A binder to this site on a four helix bundle protein from Gemmatimonadaceae faces a problem of mixed chemistry. The surface is almost entirely helical, with hydrophobic side chains lying among acidic and basic ones, so covering a nonpolar patch also means accommodating the charges beside it. The binder here is a nanobody. All structures and outcomes are model predictions, and experiments might show different effects on binding.

Target sequence: MTHNPLSLKVVQRAFALSVDVHRMADQAQDAMARLSPGMRNQLLRAVNSIALNLAEGAGHASPAKTAAFCNTAIGSCNEVELQLRLARALNIVSADADLLIEDVIEVRKMTFGFRKHVLVKPERP

Starting nanobody: QLQLVESGGGLVQAGGSMRLSCAASRNIATMQMGWHRQAPGKQRELVAKIFGESIRYADSVKGRFTISRDNTKNTVYLQMNSLKVEDTAVYYCAALDVELIERYWGQGTQVTVSS

This is the structural model for those sequences.
């Protein structure tokens, strides 16, 4: 099941999200620098962290270690969502950012599902 | 290397319909596929994207456009209904191969919506 982290659908979705967020941040870099200094660096670090933690977790045999990486990835999803909503509220980015917000929400849901799958005694949300 | 060839564009009256096709030179089943458009003097913008079961649409086309794909034909479609003059643009097919970390673009097809 998790023998190759790059074949795991949630990792692939998180990677595509990172690429799309990087493109948006590049298009908005002047507005970000002027209106919210540091936002670009924080957003890109957080979105890259999602895919990196999921890939690391998927490579472990230990369900507890995998779940811990999922928890970190979920936290990064929350940070990305908040920063995208803030960028929208500040008019730093266009309404196209709403598509990225939908994407990160879906990746977070998939991450919860992956964590549930790997736990020895999964809890239902 | 992946080649993307768009077809199906042309002239259509407002309120009409048109279907664009994007033929890929190899398997696209594991790729994020999308349609972008660029009107004269404007930046290229996302219209729709599909990745696995996930489909997203720009607000300006929701309810009017439908993206789909046929993996057996390595083809992605954009069904455009209730076309408006502001939909006039060159439409580009795009692919993101997440395994090779490469992005590909087609050469584009013109869609012109007349009033």

Numbering runs sequentially along each chain and follows no antibody scheme. Mutations are always in the nanobody, and each variant is made from and compared with the template, the best design so far.

## Variant 1: positions 32, 51 and 54

Glutamine 32 goes to phenylalanine in CDR1, with phenylalanine 51 to tyrosine and serine 54 to asparagine in CDR2. In the template, Gln32 hydrogen-bonds to target Asp20, Phe51 rests on target Gln12, Arg13 and Ala16, and Ser54 hydrogen-bonds to target Arg13 and Glu106.

The variant scores below the template and has no reliable pose. Phenylalanine cannot keep the bond to Asp20, which may contribute.

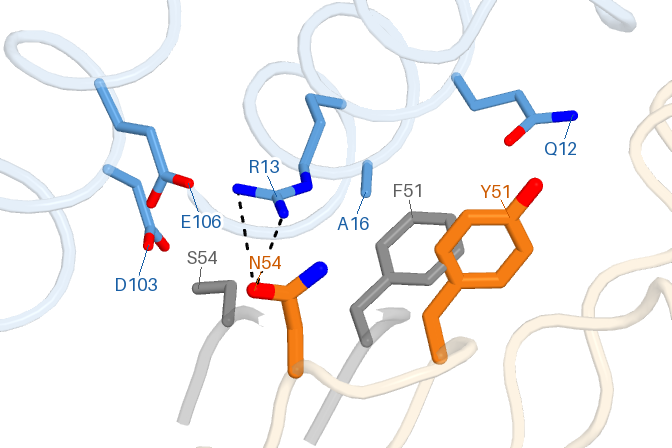
Phenylalanine 51 to tyrosine and serine 54 to asparagine, with old side chains gray, new ones orange, and target Gln12, Arg13, Ala16 and Glu106 blue. The close-ups each come from a single predicted structure, whose polar contacts are dashed; some don't hold up in repeat predictions, and the text doesn't count them.

## Variant 2: positions 33, 101 and 103

The mutations are methionine 33 to proline in CDR1, and isoleucine 101 to arginine and arginine 103 to tyrosine in CDR3. Met33 makes no consistent contact, Ile101 touches target Phe15, and Arg103 sits near the similarly charged target Arg23.

Predicted affinity is about unchanged, and the template stays. Arg101 still touches Phe15, and Tyr103 lies against target Val19 and Arg23. Elsewhere, Phe51 shifts its contacts and hydrogen bonds to target Asp20 and Arg13 disappear, so gains and losses may cancel.

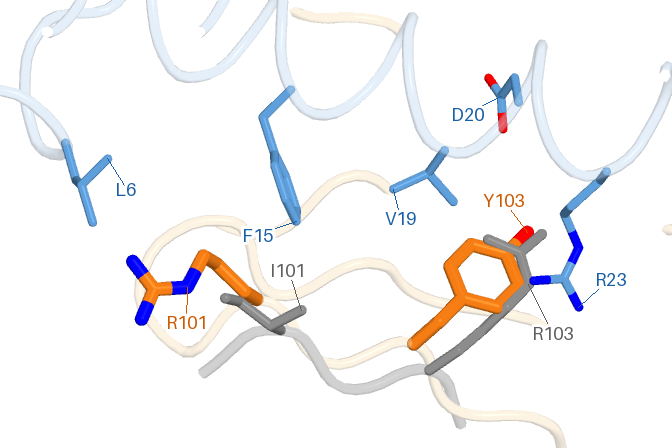
Arginine 103 to tyrosine and isoleucine 101 to arginine, with target Phe15, Val19 and Arg23.

## Variant 3: positions 32, 49 and 54

This variant combines glutamine 32 to histidine, lysine 49 to histidine and serine 54 to aspartate. Gln32 and Ser54 supply hydrogen bonds, while Lys49 in CDR2 forms salt bridges with target Asp20 and Asp103.

The modelled interface deteriorates, leaving no dependable structure. Histidine is shorter than lysine and mostly neutral, so it probably serves those carboxylates poorly, although its effect is not isolated.

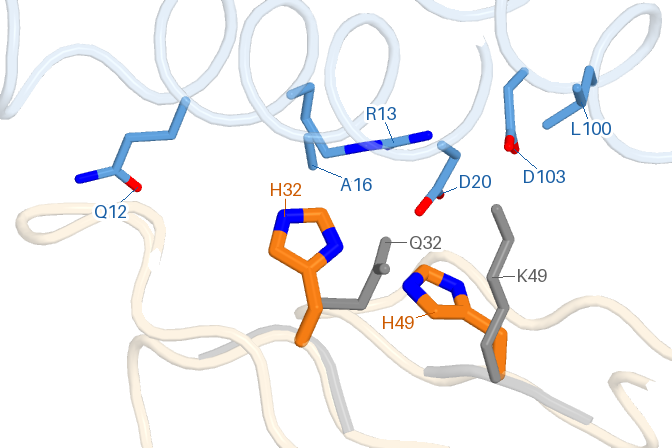
Glutamine 32 to histidine and lysine 49 to histidine, laid onto the template's pose beside target Asp20 and Asp103.

## Variant 4: positions 56 and 57

In CDR2, arginine 56 goes to lysine and tyrosine 57 to methionine. Arg56 forms salt bridges with target Glu102, Asp103 and Glu106, close to the positive target Arg13. Tyr57 only grazes target Leu99.

The variant scores level with the template and is not kept. Lys56 retains the bridges to Asp103 and Glu106, and Met57 remains peripheral. Conserving the charge plausibly makes the exchange tolerable.

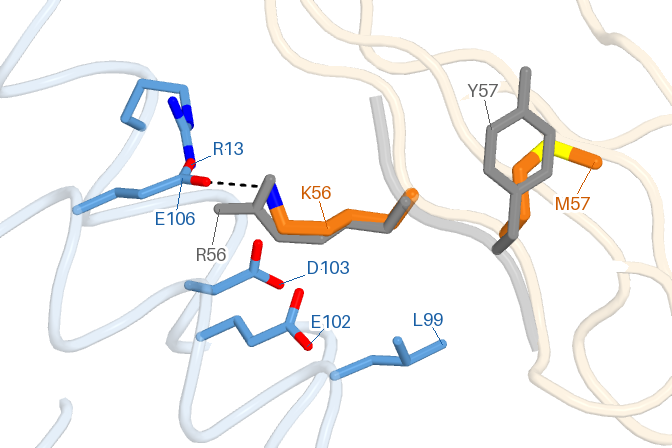
Arginine 56 to lysine and tyrosine 57 to methionine, with target Leu99, Glu102, Asp103 and Glu106.

## Variant 5: positions 49, 57 and 103

Here lysine 49 goes to arginine, tyrosine 57 to arginine and arginine 103 to leucine. Lys49 bridges target Asp20 and Asp103, Tyr57 skims target Leu99, and Arg103 neighbours target Arg23.

The combination is expected to hurt, and its placement is uncertain. Arginine's broad guanidinium may fit poorly where lysine sits, but either other mutation could be responsible.

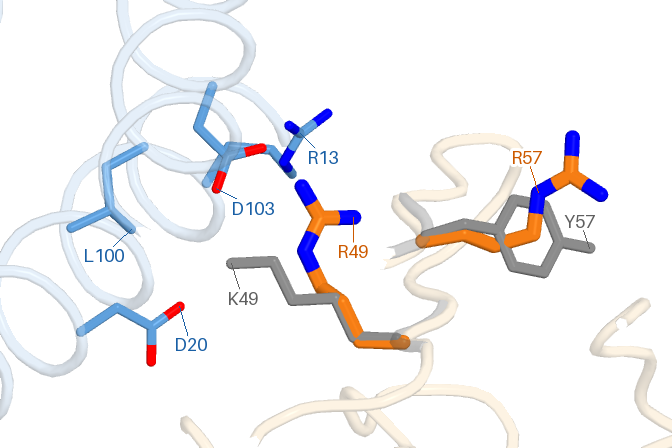
Lysine 49 to arginine and tyrosine 57 to arginine, laid onto the template's pose near target Asp20, Leu100 and Asp103.

## Variant 6: position 56

The only mutation is arginine 56 to leucine, at the residue that pairs with target Glu102, Asp103 and Glu106.

Predicted affinity decreases, and no trustworthy pose emerges. Leucine cannot form salt bridges, on which this template appears to rely.

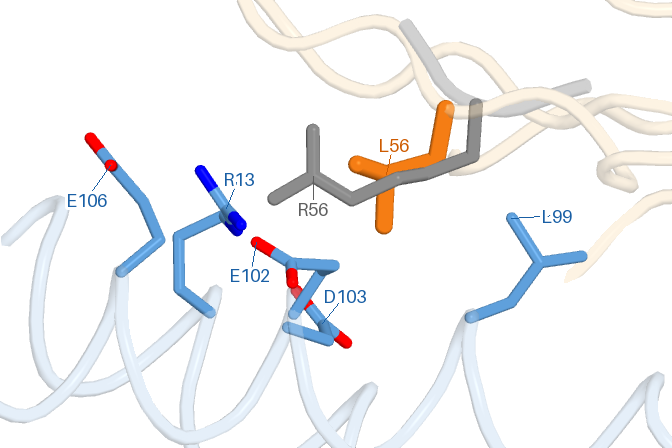
Arginine 56 to leucine, with target Leu99, Glu102, Asp103 and Glu106.

## Variant 7: positions 51 and 101

Phenylalanine 51 goes to histidine and isoleucine 101 to valine. Phe51 covers target Gln12, Arg13 and Ala16, and Ile101 meets target Phe15.

This pair scores below the template, with its contacts unresolved. Both replacements are smaller and less hydrophobic, so reduced packing along this helix is a reasonable guess.

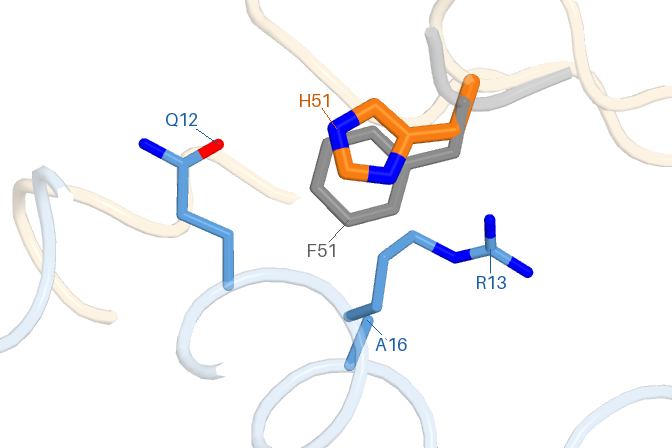
Phenylalanine 51 to histidine, with target Gln12, Arg13 and Ala16.

## Variant 8: position 56

Arginine 56 to asparagine puts a short amide in place of the side chain that reaches target Glu102, Asp103 and Glu106.

The modelled interface deteriorates and the pose becomes uncertain. Taken with lysine and leucine, this suggests that the starting design needs positive charge here and that polarity alone is insufficient.

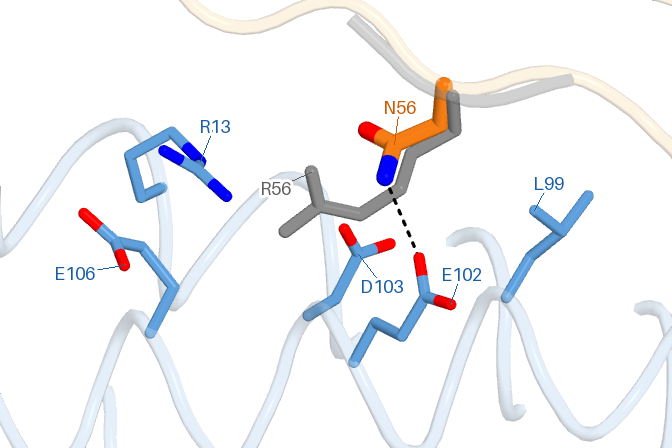
Arginine 56 to asparagine, with target Glu102, Asp103 and Glu106.

## Variant 9: positions 32, 49 and 58

The mutations are glutamine 32 to tyrosine, lysine 49 to arginine and alanine 58 to lysine. Gln32 and Lys49 both engage target Asp20, while Ala58 in CDR2 hardly reaches target Leu99.

Predicted affinity decreases, without a clear pose. Larger side chains may crowd the polar network around Asp20, though the effects cannot be separated.

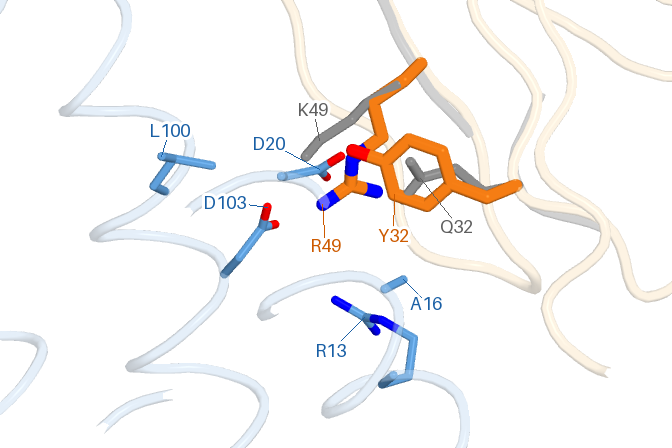
Glutamine 32 to tyrosine and lysine 49 to arginine, laid onto the template's pose near target Ala16, Asp20 and Asp103.

## Variant 10: positions 56, 99 and 103

Arginine 56 to leucine now accompanies glutamate 99 to arginine and arginine 103 to asparagine, both in CDR3. Arg56 pairs with the target's acidic cluster, Glu99 brushes target Gln12, and Arg103 lies near target Arg23.

The modelled interface improves greatly, and this variant becomes the template. Leu56 packs against target Leu99, Glu102 and Asp103, Asn103 hydrogen-bonds to Arg23, and Arg99 lightly touches target Leu6 and Gln12. Binder Lys49 and Ala58 gain packing against target Leu99 and Asp96, respectively.

Replacing repulsion at Arg23 with a hydrogen bond plausibly helps, but no single mutation can take the credit. Since Leu56 alone lowers predicted affinity, the gain appears to require one or both CDR3 changes.

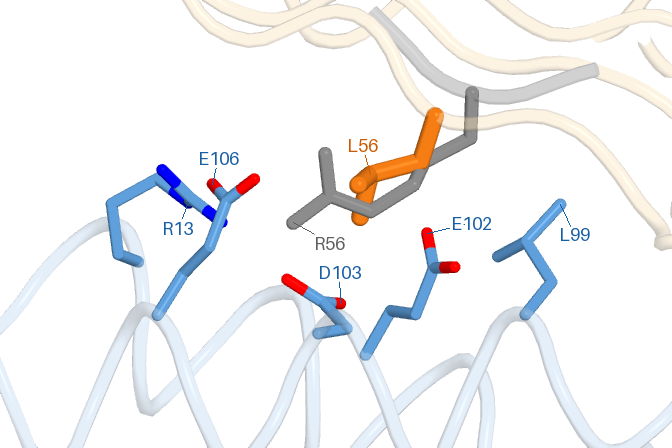
Arginine 56 to leucine, with target Arg13, Leu99, Glu102, Asp103 and Glu106.

## Variant 11: positions 56 and 96

Leucine 56 goes to isoleucine and leucine 96 to aspartate. Leu56 sits against target Leu99, Glu102 and Asp103, and Leu96 in CDR3 covers target Ala16 and Val19.

The variant scores far below the template and cannot be placed reliably. Burying a carboxylate on a nonpolar patch is probably costly, and the altered branching at 56 may add to the cost.

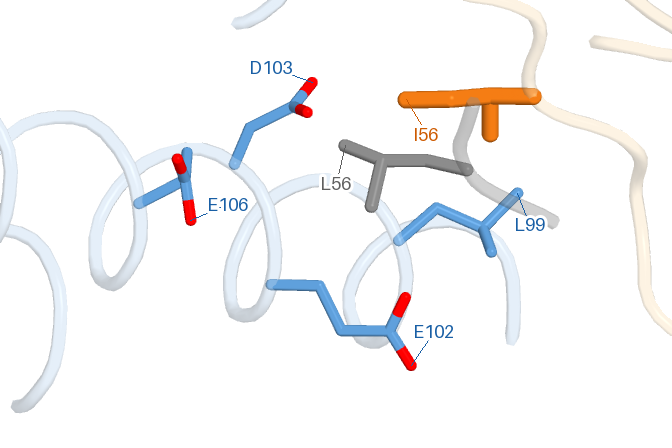
Leucine 56 to isoleucine, with target Leu99, Glu102, Asp103 and Glu106.

## Variant 12: position 99

Arginine 99 to valine changes a residue that makes only glancing contact with target Leu6 and Gln12.

Predicted affinity decreases sharply, and no convincing pose remains. Such slight contacts do not explain the result, though an effect on CDR3 conformation is possible.

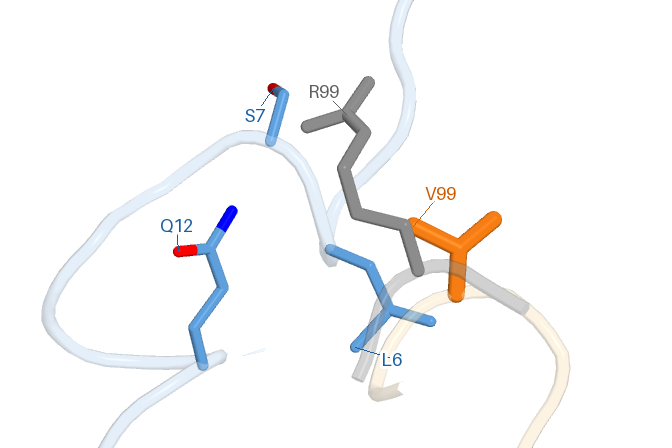
Arginine 99 to valine, with target Leu6, Ser7 and Gln12.

## Variant 13: position 103

Asparagine 103 to tyrosine replaces the amide that hydrogen-bonds to target Arg23.

The mutation is expected to help greatly and is carried forward. Tyr103 packs against target Val19 and Arg23, while elsewhere binder Asp59 gains contact with target Asp98 and binder Ser60 loses a hydrogen bond to target Asp96. An aromatic ring can cover both valine and the long arginine side chain without charge repulsion, which likely explains the gain. The same tyrosine brings no net benefit in variant 2, where the other mutations or the different template may mask it.

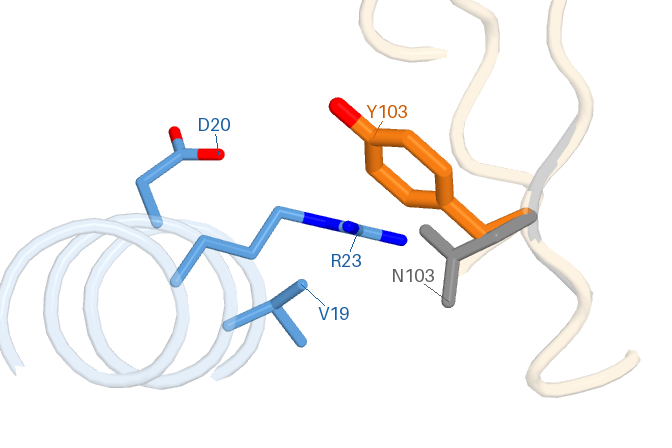
Asparagine 103 to tyrosine, with target Val19, Asp20 and Arg23.

## Variant 14: positions 54 and 56

Serine 54 goes to threonine and leucine 56 to arginine. Ser54 hydrogen-bonds to target Arg13 and Glu106, and Leu56 now contacts target Leu99, Glu102, Asp103 and Glu106.

The result scores below the template. Thr54 keeps the hydrogen bonds and Arg56 regains its salt bridges, but it also approaches target Arg13. Packing on target Leu99 is lost from positions 49 and 56, as is framework packing on target Gln27 and Asp96. In this template, packing may be worth more than the ion pairs, although threonine could share the blame.

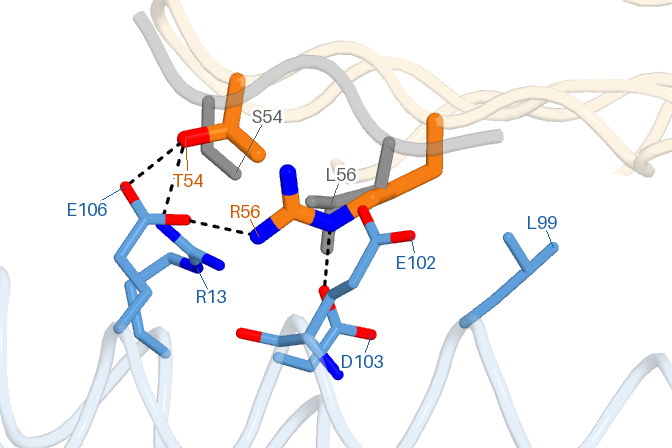
Leucine 56 to arginine and serine 54 to threonine, with target Arg13, Leu99, Glu102, Asp103 and Glu106.

## Variant 15: position 56

Leucine 56 to tyrosine places a ring where leucine lies against target Leu99 and the neighbouring acidic side chains.

The modelled interface deteriorates severely, with no settled pose. Tyrosine may be too broad and rigid for a space that accepts leucine or a flexible arginine.

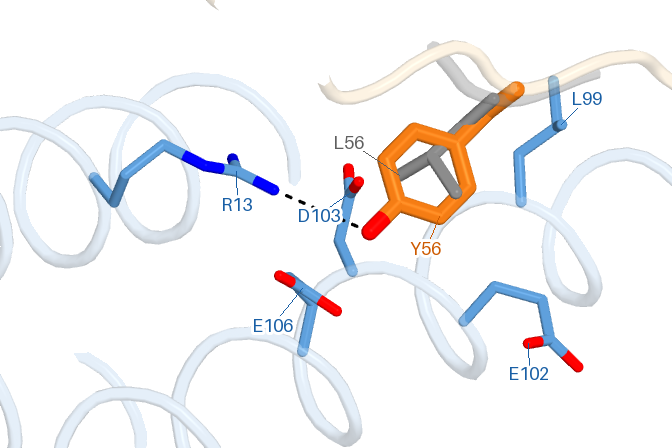
Leucine 56 to tyrosine, with target Leu99, Glu102, Asp103 and Glu106.

## Variant 16: positions 99 and 101

Arginine 99 goes to histidine and isoleucine 101 to serine. Arg99 grazes target Asn4, Leu6 and Gln12, while Ile101 rests on target Leu6 and Phe15.

Predicted affinity increases, and both mutations enter the template. His99 only brushes Leu6 and Gln12, and Ser101 scarcely meets Phe15, so the local contacts do not explain the gain. A close approach of like charges between binder Glu45 and target Asp96 disappears, which may contribute.

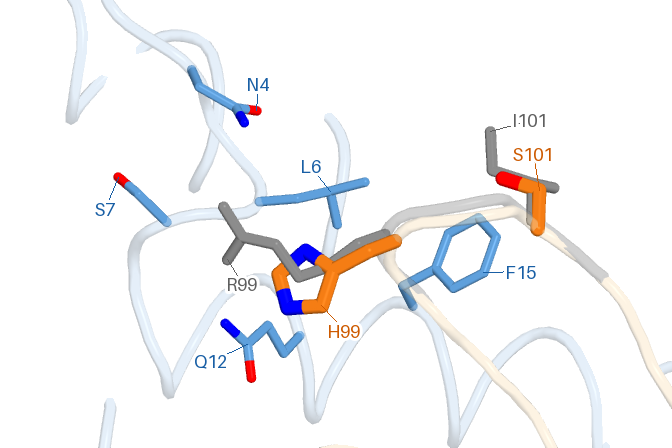
Arginine 99 to histidine and isoleucine 101 to serine, with target Leu6, Gln12 and Phe15.

## Variant 17: positions 49 and 54

The mutations are lysine 49 to leucine and serine 54 to aspartate. Lys49 bridges target Asp20 and Asp103 and touches target Leu99, and Ser54 bonds to target Arg13 and Glu106.

Together they are expected to hurt badly, and the pose is unresolved. Removing a positive charge and adding a negative one probably both work against this acidic surface.

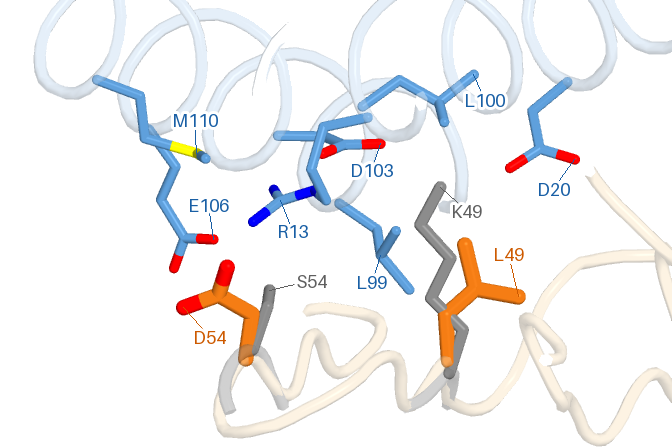
Lysine 49 to leucine and serine 54 to aspartate, laid onto the template's pose near target Arg13, Asp20, Asp103 and Glu106.

## The design and its interface

Variant 16 is the best overall and scores far above the start. Its net mutations are arginine 56 to leucine, glutamate 99 to histidine, isoleucine 101 to serine and arginine 103 to tyrosine.

Final nanobody: QLQLVESGGGLVQAGGSMRLSCAASRNIATMQMGWHRQAPGKQRELVAKIFGESILYADSVKGRFTISRDNTKNTVYLQMNSLKVEDTAVYYCAALDVHLSEYYWGQGTQVTVSS

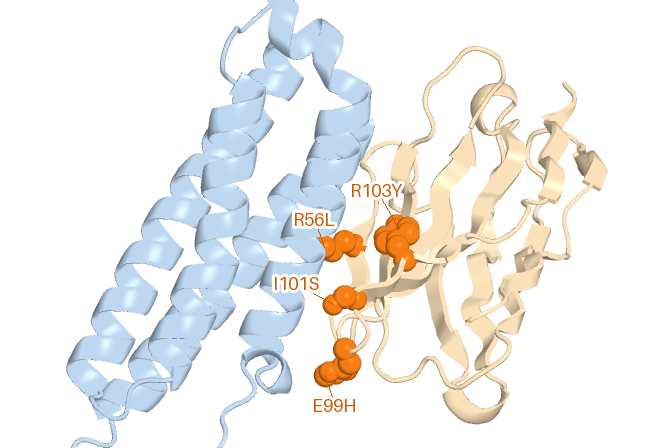
The whole final complex, with the target pale blue, the binder pale orange and side chains that differ from the start as orange spheres.

The predictions favor a polar network flanked by packing. Binder Lys49 pairs with target Asp20 and Asp103, Gln32 bonds to Asp20, and the small hydroxyl side chain of Ser54 links target Arg13 and Glu106. Every variant altering these binder residues scores lower, although none changes one alone. Hydrophobic Phe51, Leu96 and Val98 cover the target helix from Gln12 to Val19, and the framework adds Leu46 against target Leu99 and a salt bridge from Lys62 to target Glu102.

The clearest single predicted gain comes from tyrosine at binder position 103, against target Val19 and Arg23. Position 56 depends on context: a cation is favored with the starting CDR3, whereas leucine suits the remodelled one. Position 99 accepts arginine, or histidine alongside Ser101, for reasons the contacts leave open. The predictions argue against tyrosine at 56 and valine at 99 and, less directly, against aspartate at 54 or 96, replacing Lys49, and placing a positive charge beside target Arg23.